# Substitutions at the interface of a minibinder and a DUF7793 protein

## The starting design

The starting design was a 90-residue helical minibinder that rested its first two helices against the target, a DUF7793 domain-containing protein from Bacteroidota. Every structure and binding outcome described here came from computational prediction, and none was measured.

Target sequence, possibly one domain of the protein: MSLIYRGKYSDFWVSDGILYFEYHPIPLVDLKIAKAIVGERLDFQEGRSFPILCKTRGIHDANKAARDYLATQGSYLATAVAVLEERLVAQHMLKLYLKANQPLIPTEVFTEEYYALQFLKPFIKP

Starting binder sequence: MSERERLRIQLRELLRLIRRAGEEAGDDPEALAEAAIGLRFLLAMASRAGLSEDFADEIGDDAIMRRIRAAADAAADDEDDDDDPRFRVV

In silico complex, binder last:
């Protein structure tokens, strides 16, 4: 297990070629917070691309500006994204959002980490 | 089936989940807030798709939906961000 980078709004680490991304509890993700999170992730990655397992349970809400920013700038240096969301309302919201704002890279929503990791497995670099 | 009608079906499913979450929240204000956030999202999606009137009838005003709606209104009043474009349109 790699060292964990503990950011202001999220934690990042790499394990077995996958970047794990876990949000801290955030009542509302606004544009400033979204920019800070993406900036910290890109700095952590140091130009390296990874498949990303994104754990969104910490997010309570995100406004439109934040959602739009994450949909465009939030996928830089990601080869695929698996979103892990166990809350049924939040999961359904994410699925609808992804259909309306189709990401440029493979992106899927899961309730169980096992299936999220199986989805990411083909994108792990040897 | 049209894209609009497919969205209507998906929003109906979301509404069922919102109602279920509100029923399961009991007295837990964070759990009720989760349902409230879902309702705000549903209404925004419906508005963009021209489905607002369809969902006004389906949402109804029973006790559970009144609690969820009240929580959704309270949460919207607490948002405040000077860099948010919504602040600049008054």
């Amino acid at each position: 297990m790699s060292l964990i980078y503990r950011g202001k709004y999220s934690d990042f680490w790499v394990s077995d070629g996958i970047l794990y991304f876990e949000y801290h509890p955030i009542p509302l993700v606004d544009l400033k917070i979204a920019k800070a999170i993406v900036g910290e992730r890109l700095d952590f990655q140091e130009g390296r691309s990874f498949p990303i397992l994104c754990k969104t349970r910490g997010i309570h809400d995100a406004n439109k500006a934040a959602r739009d920013y994450l949909a465009t700038q939030g996928s830089y240096l990601a080869t695929a994204v698996a979103v892990l969301e166990e809350r049924l309302v939040a999961q359904h919201m994410l699925k609808l959002y992804l259909k309306a704002n189709q990401p440029l890279i493979p992106t899927e929503v899961f309730t169980e980490e096992y299936y999220a990791l199986q989805f990411l497995k083909p994108f792990i670099k040897p | 089936m049209s894209e609009r009608e497919r969205l209507r079906i998906q929003l109906r499913e979301l509404l069922r989940l919102i109602r279920r979450a509100g029923e399961e929240a009991g007295d837990d204000p964070e759990a009720l807030a989760e349902a409230a956030i879902g309702l705000r999202f549903l209404l925004a999606m419906a508005s963009r798709a021209g489905l607002s009137e369809d969902f006004a009838d389906e949402i109804g005003d029973d006790a559970i939906m009144r609690r969820i709606r009240a929580a959704a209104d309270a949460a919207a009043d607490d948002e405040d961000d000077d860099d948010d474009p919504r602040f600049r349109v008054v």

On binder helix 1, Q10, E13, L14 and L17 gathered around target H92. Q10 also reached target L96, L14 met target M93, and L17 and I18 lay against target L88 and V89, respectively. On helix 2, E34 formed a salt bridge with target R87, I37 touched target D61, and F41 covered target M93 and L96. Binder R48 sat near the like charge of target R67.

In each round, a script applied one or more substitutions to the current lead, the best design up to that point, and the variant was compared with that lead.

## The helical face near target L96

Round 1 tested F41→W on helix 2, and the variant ranked worse. Phenylalanine had contacted target M93 and L96, whereas tryptophan kept only the methionine. The larger ring may have fitted this hydrophobic patch less well, and a new salt bridge from binder D82 to target R67 did not compensate.

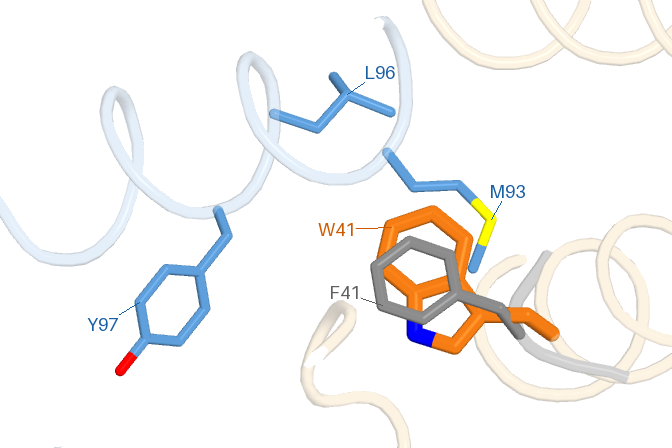
F41→W beside target M93, L96 and Y97, with the old side chain in gray, the new one in orange and target residues in blue. The close-ups each come from a single predicted structure, whose polar contacts are dashed; a bond that most other predictions lack is treated as absent in the text.

With L7→H on helix 1 in round 2, predicted affinity fell. Leucine had grazed target L96, while histidine made no lasting contact. The binder also shifted, and its I37 came against target M93. A more polar residue at this edge may have altered how the helices settled.

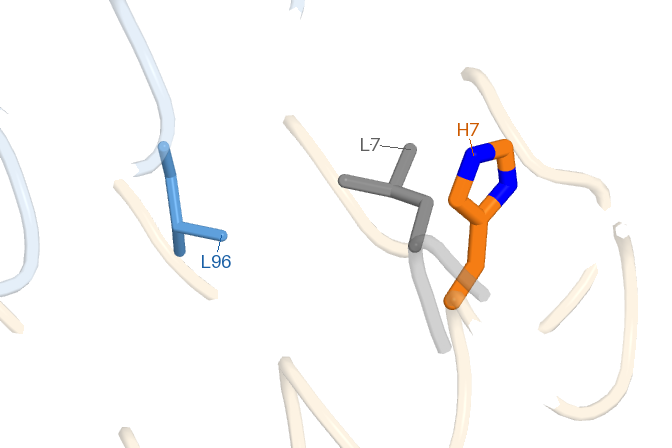
L7→H near target L96.

## The C-terminal tail and its surroundings

Round 3 introduced V90→F at the binder's C terminus, and predicted affinity rose. Valine had found no stable partner, but phenylalanine nestled among target F21, I52, G74, S75 and V81. Its ring plausibly filled a largely hydrophobic pocket that valine could not. Elsewhere, binder I37 met target M93, F41 met target Y97, and R86 formed a salt bridge with target D61. This variant became the current lead.

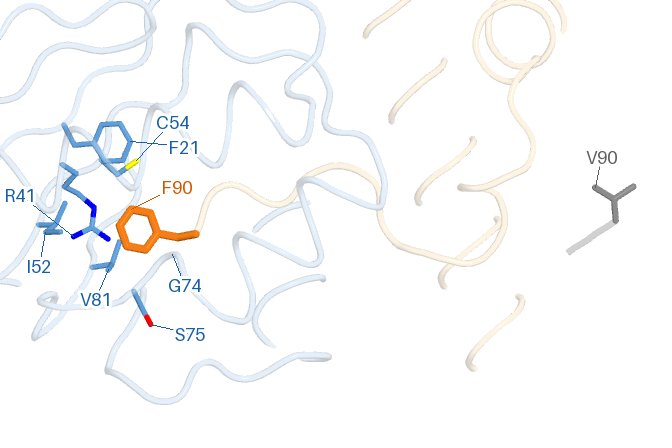
V90→F among target F21, R41, I52, C54, G74, S75 and V81, with the old binder laid onto the new pose.

The round 4 variant, R86→G in the tail, ranked better and was carried forward. Arginine had paired with target D61 but also lay close to the positive target R67, whereas glycine only brushed target R67 and Y97. Binder R40 took over the salt bridge, E30 met target H60, and D84 gained a backbone hydrogen bond with target R67. Binder P85 lost its packing against target Y97, and R88 its hydrogen bond to that residue. Relief of repulsion, a more flexible tail, or both could explain the gain.

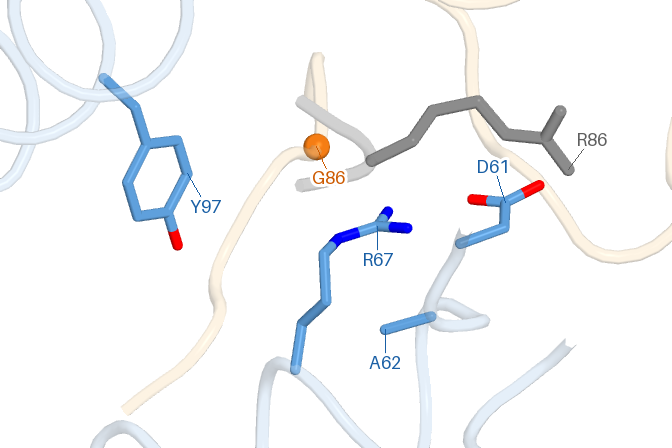
R86→G near target D61, A62, R67 and Y97.

Round 5 combined E13→M + F41→H + D80→T + R88→V, giving what was expected to be a weaker binder. Position 13 stayed marginal beside target H92. H41 formed hydrogen bonds to target D61 and Y97 but left target L96, and T80 lost the aspartate's salt bridge to target R67. V88 exchanged target L70 and A71 for A62 and L94, while binder E30 and I37 lost contacts. The missing charge pair and reduced hydrophobic cover from helix 2 were both possible causes.

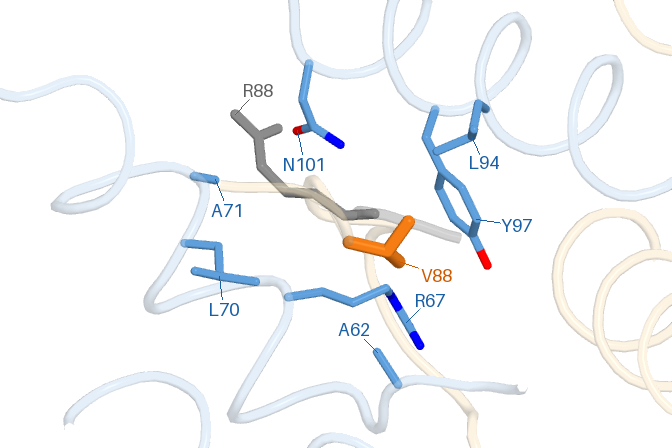
R88→V with target A62, R67, L70, A71, L94, Y97 and N101.

In round 6, F41→L + P85→D + R88→K + F90→N ranked far worse. The variant could not be placed reliably on the target, so its contacts were unknown. In the current lead, F90 occupied the pocket, while F41, R88 and, lightly, P85 touched target Y97. A polar asparagine would be poorly suited to that pocket, although the other substitutions may have contributed.

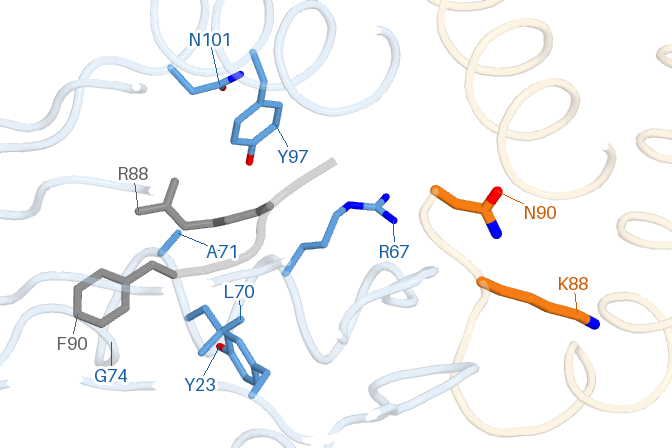
F90→N and R88→K near target Y23, R67, L70, A71, G74 and Y97, with the variant laid onto the earlier design's pose.

R88→Y alone, in round 7, left predicted affinity about the same and was not kept. Arginine had lain along target R67, L70, A71 and Y97, whereas tyrosine turned to target I59 and D61. Binder V89 lost target I59, L17 lost target L88, and R40 approached the like charge of target R67. The gains and losses apparently balanced.

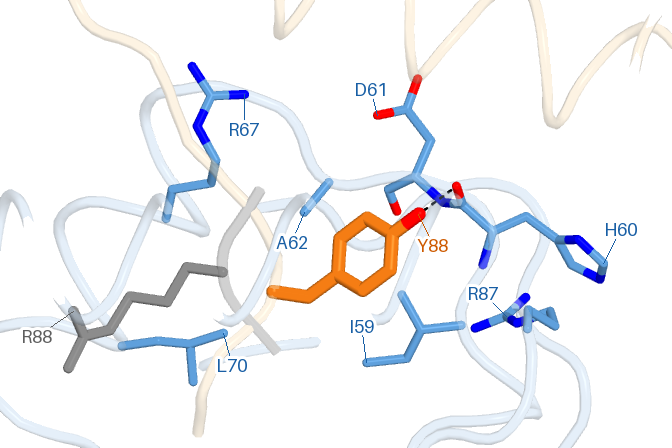
R88→Y among target I59, H60, D61, A62, R67, L70 and R87.

## Helix and tail contacts across the site

Round 8 placed E30→L on helix 2, and the variant ranked about level with the current lead, which was retained. Glutamate had rested against target H60 and formed a hydrogen bond to it, while leucine only skimmed it. That polar contact therefore seemed to contribute little, as often happens where water can offer an equivalent bond.

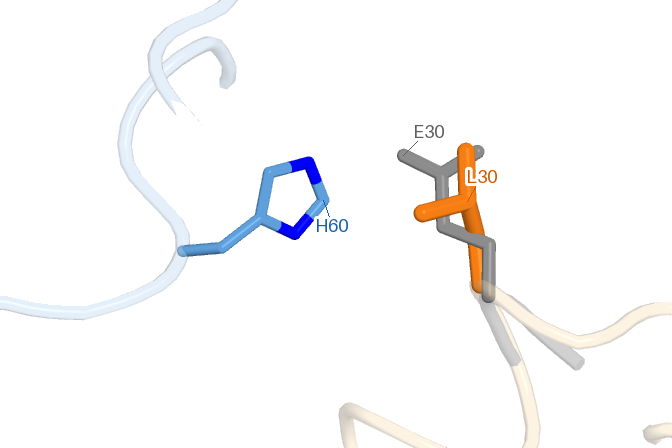
E30→L beside target H60.

For L14→K + L17→H + E30→S + F90→T in round 9, predicted affinity fell sharply. No dependable arrangement of the complex emerged. L14 had contacted target M93, L17 had contacted target L88 and H92, and F90 had held the pocket. Making all of these more polar probably weakened helix and tail together. Round 8 suggested that losing the bond from E30 to target H60 mattered less.

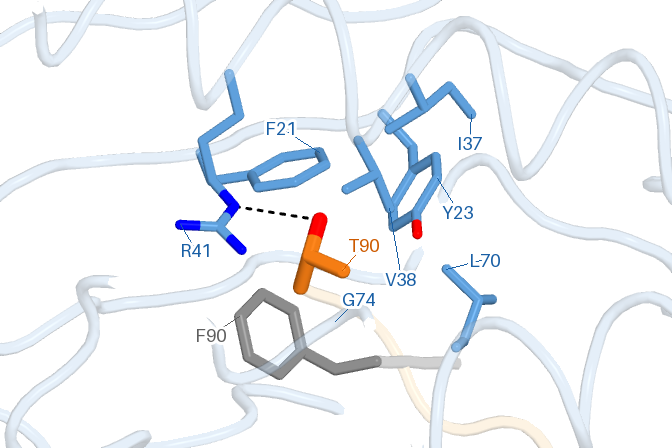
F90→T with target F21, Y23, I37, V38, R41, L70 and G74.

Round 10 tested Q10→W + I18→M + E34→Q + F41→E, and the result was expected to be a much weaker binder. Its position on the target was uncertain. Previously, Q10 had met target L96, I18 had met target V89, and E34 had lightly touched target R87 and V89. Putting a carboxylate where F41 had covered target M93, L96 and Y97 was a likely liability, since burying charge is costly, but this substitution was not tested alone. An unchanged tail was not enough to preserve the pose.

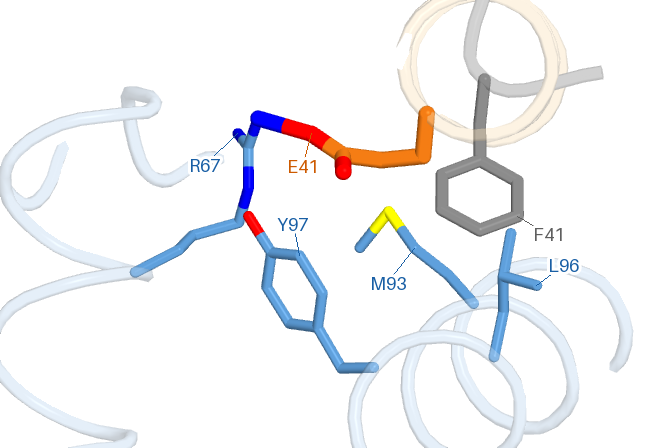
F41→E near target R67, M93, L96 and Y97.

G86→E, in round 11, ranked far worse. Where glycine had made only faint contacts, glutamate formed a salt bridge with target K64 and a backbone hydrogen bond with target R67, but approached the negative target D68. The binder shifted, so that E30 lost target H60 and F41 lost target Y97, although E34 gained a hydrogen bond to the backbone of target V89. Because glycine outranked both arginine and glutamate, its small size or backbone freedom probably mattered more here than a salt bridge.

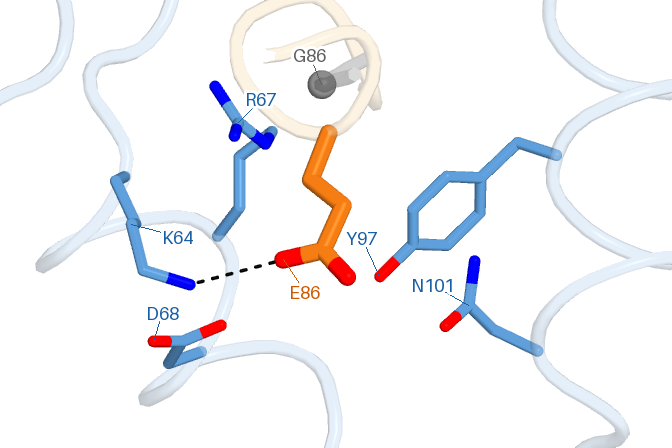
G86→E beside target K64, R67, D68, Y97 and N101.

Round 12 brought together Q10→V + E34→D + F87→E + F90→A, and predicted affinity fell steeply. The modelled pose was too uncertain to interpret. Binder F87 had lain against target A90, M93 and L94, a nonpolar surface ill suited to glutamate, and alanine could replace little of the F90 ring. Losing both tail aromatics was a plausible cause, though inseparable from the helix substitutions near target L96 and R87.

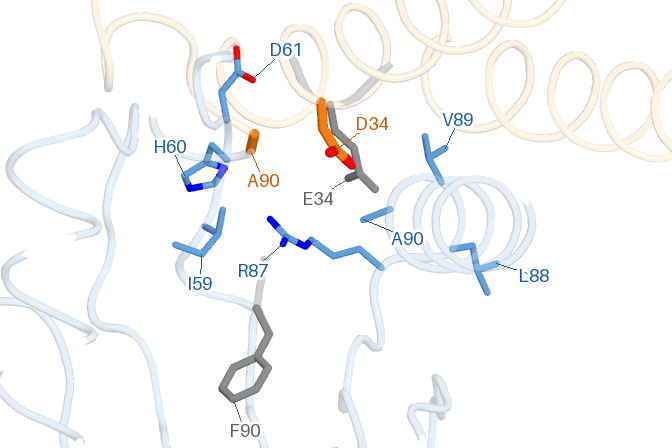
F90→A and E34→D with target I59, H60, D61, R87, L88, V89 and A90, the variant laid onto the earlier design's pose.

In round 13, I18→V + G86→R + R88→F + F90→V ranked worse. V18 kept the contact with target V89, and F88 lay against target I59, R67, L94 and Y97. R86 paired with target D68 but sat near the positive target K64. V90 made a backbone hydrogen bond with target Y23, yet of the former pocket contacts retained only target C54. The decline was consistent with undoing the substitutions of rounds 3 and 4.

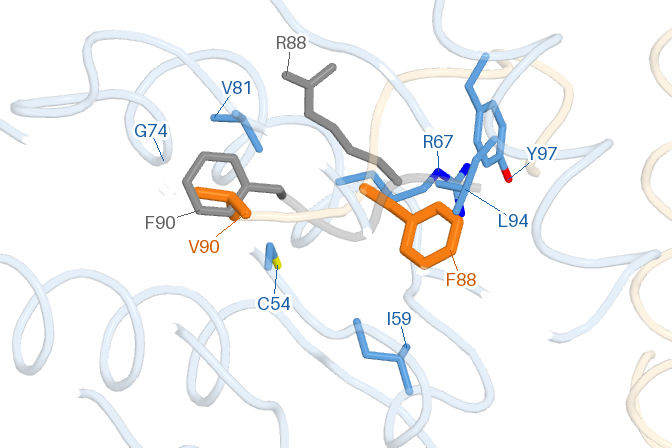
F90→V and R88→F among target C54, I59, R67, G74, V81, L94 and Y97.

A21→Y on helix 1, in round 14, was expected to give a much weaker binder. Alanine had only just reached target V89, and the tyrosine variant had no reliable placement. The large ring may have crowded the target or disturbed the binder's own helices, but no contacts were available to decide.

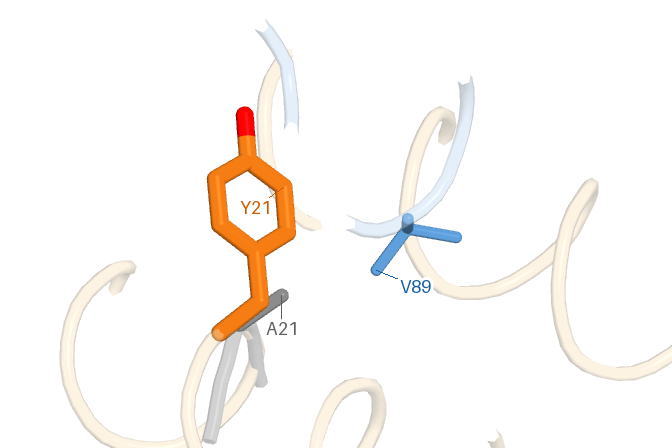
A21→Y near target V89, with the variant laid onto the earlier design's pose.

Round 15 combined Q10→G + I37→V + E53→A + R88→Y, and predicted affinity rose, making this the current lead. G10 loosened the contact with target L96, V37 kept target M93 and added D61, and position 53 on helix 3 stayed out of contact. Y88 lay against target I59, A62, R67 and M93, removing a positive charge from beside that arginine. Binder L14 gained target L96 and R48 formed a hydrogen bond to target N101, while F87 lost target A90. Since R88→Y alone had been neutral, the gain presumably required the other substitutions or their combination with it.

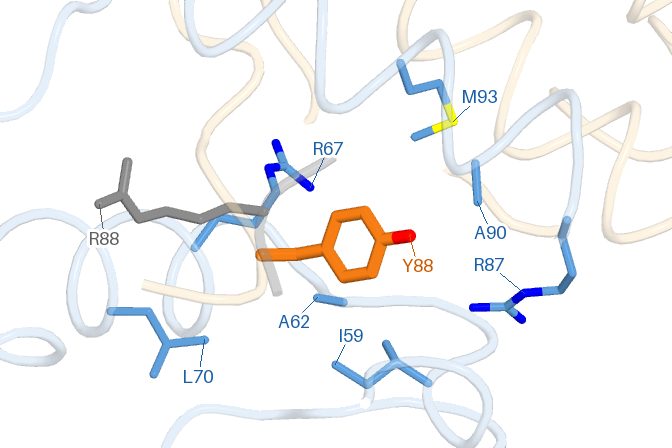
R88→Y with target I59, A62, R67, L70, R87, A90 and M93.

With R69→K on helix 4 in round 16, the ranking was essentially unchanged, and the substitution was not adopted. Neither side chain engaged the target consistently, and the charge was conserved. Binder E34 lost its contact with target V89 at no evident cost.

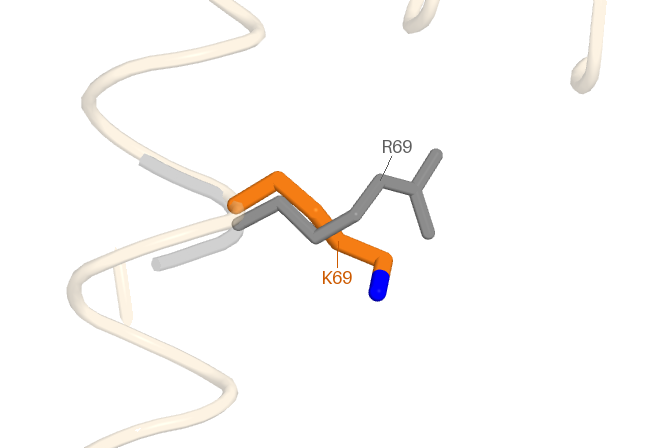
R69→K, with no target residue close enough to be drawn.

## The resulting interface

The best design overall came from round 15 and ranked far better than the start, with a confidently predicted interface. It carried Q10→G + I37→V + E53→A + R86→G + R88→Y + V90→F.

Final binder sequence: MSERERLRIGLRELLRLIRRAGEEAGDDPEALAEAAVGLRFLLAMASRAGLSADFADEIGDDAIMRRIRAAADAAADDEDDDDDPGFYVF

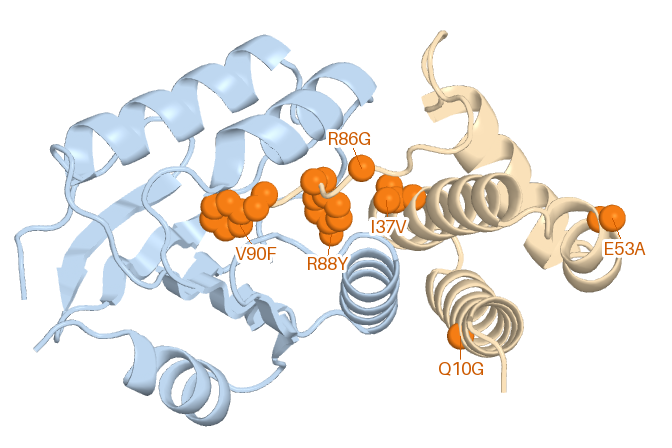
The whole final complex, with the target in pale blue, the binder in pale orange and side chains that differ from the start as orange spheres.

The predictions favored a binder that engaged this target with both its helices and its tail. The clearest support was for a large aromatic side chain at binder position 90, in the pocket of target F21, I52, C54, G74, S75 and V81, and for glycine at position 86. Between them, F87 lay against target Y97 and L98, V89 formed a backbone hydrogen bond with target Y23, and position 88 accepted arginine or tyrosine.

On the helices, the favored design presented hydrophobic L14, L17, V37 and F41 to the target surface spanning V89, H92, M93, L96 and Y97, with phenylalanine preferred to tryptophan at position 41. Polar links joined binder R40, R48 and D84 to target D61, N101 and K64, respectively, although their individual value was untested.

The predictions disfavored a long side chain of either charge at binder position 86, a bulky ring at 21 and histidine at 7. Combinations that put polar or small residues in place of the hydrophobic side chains at 14, 17, 41, 87 or 90 also ranked worse, and new salt bridges or hydrogen bonds did not reliably make up for lost hydrophobic packing.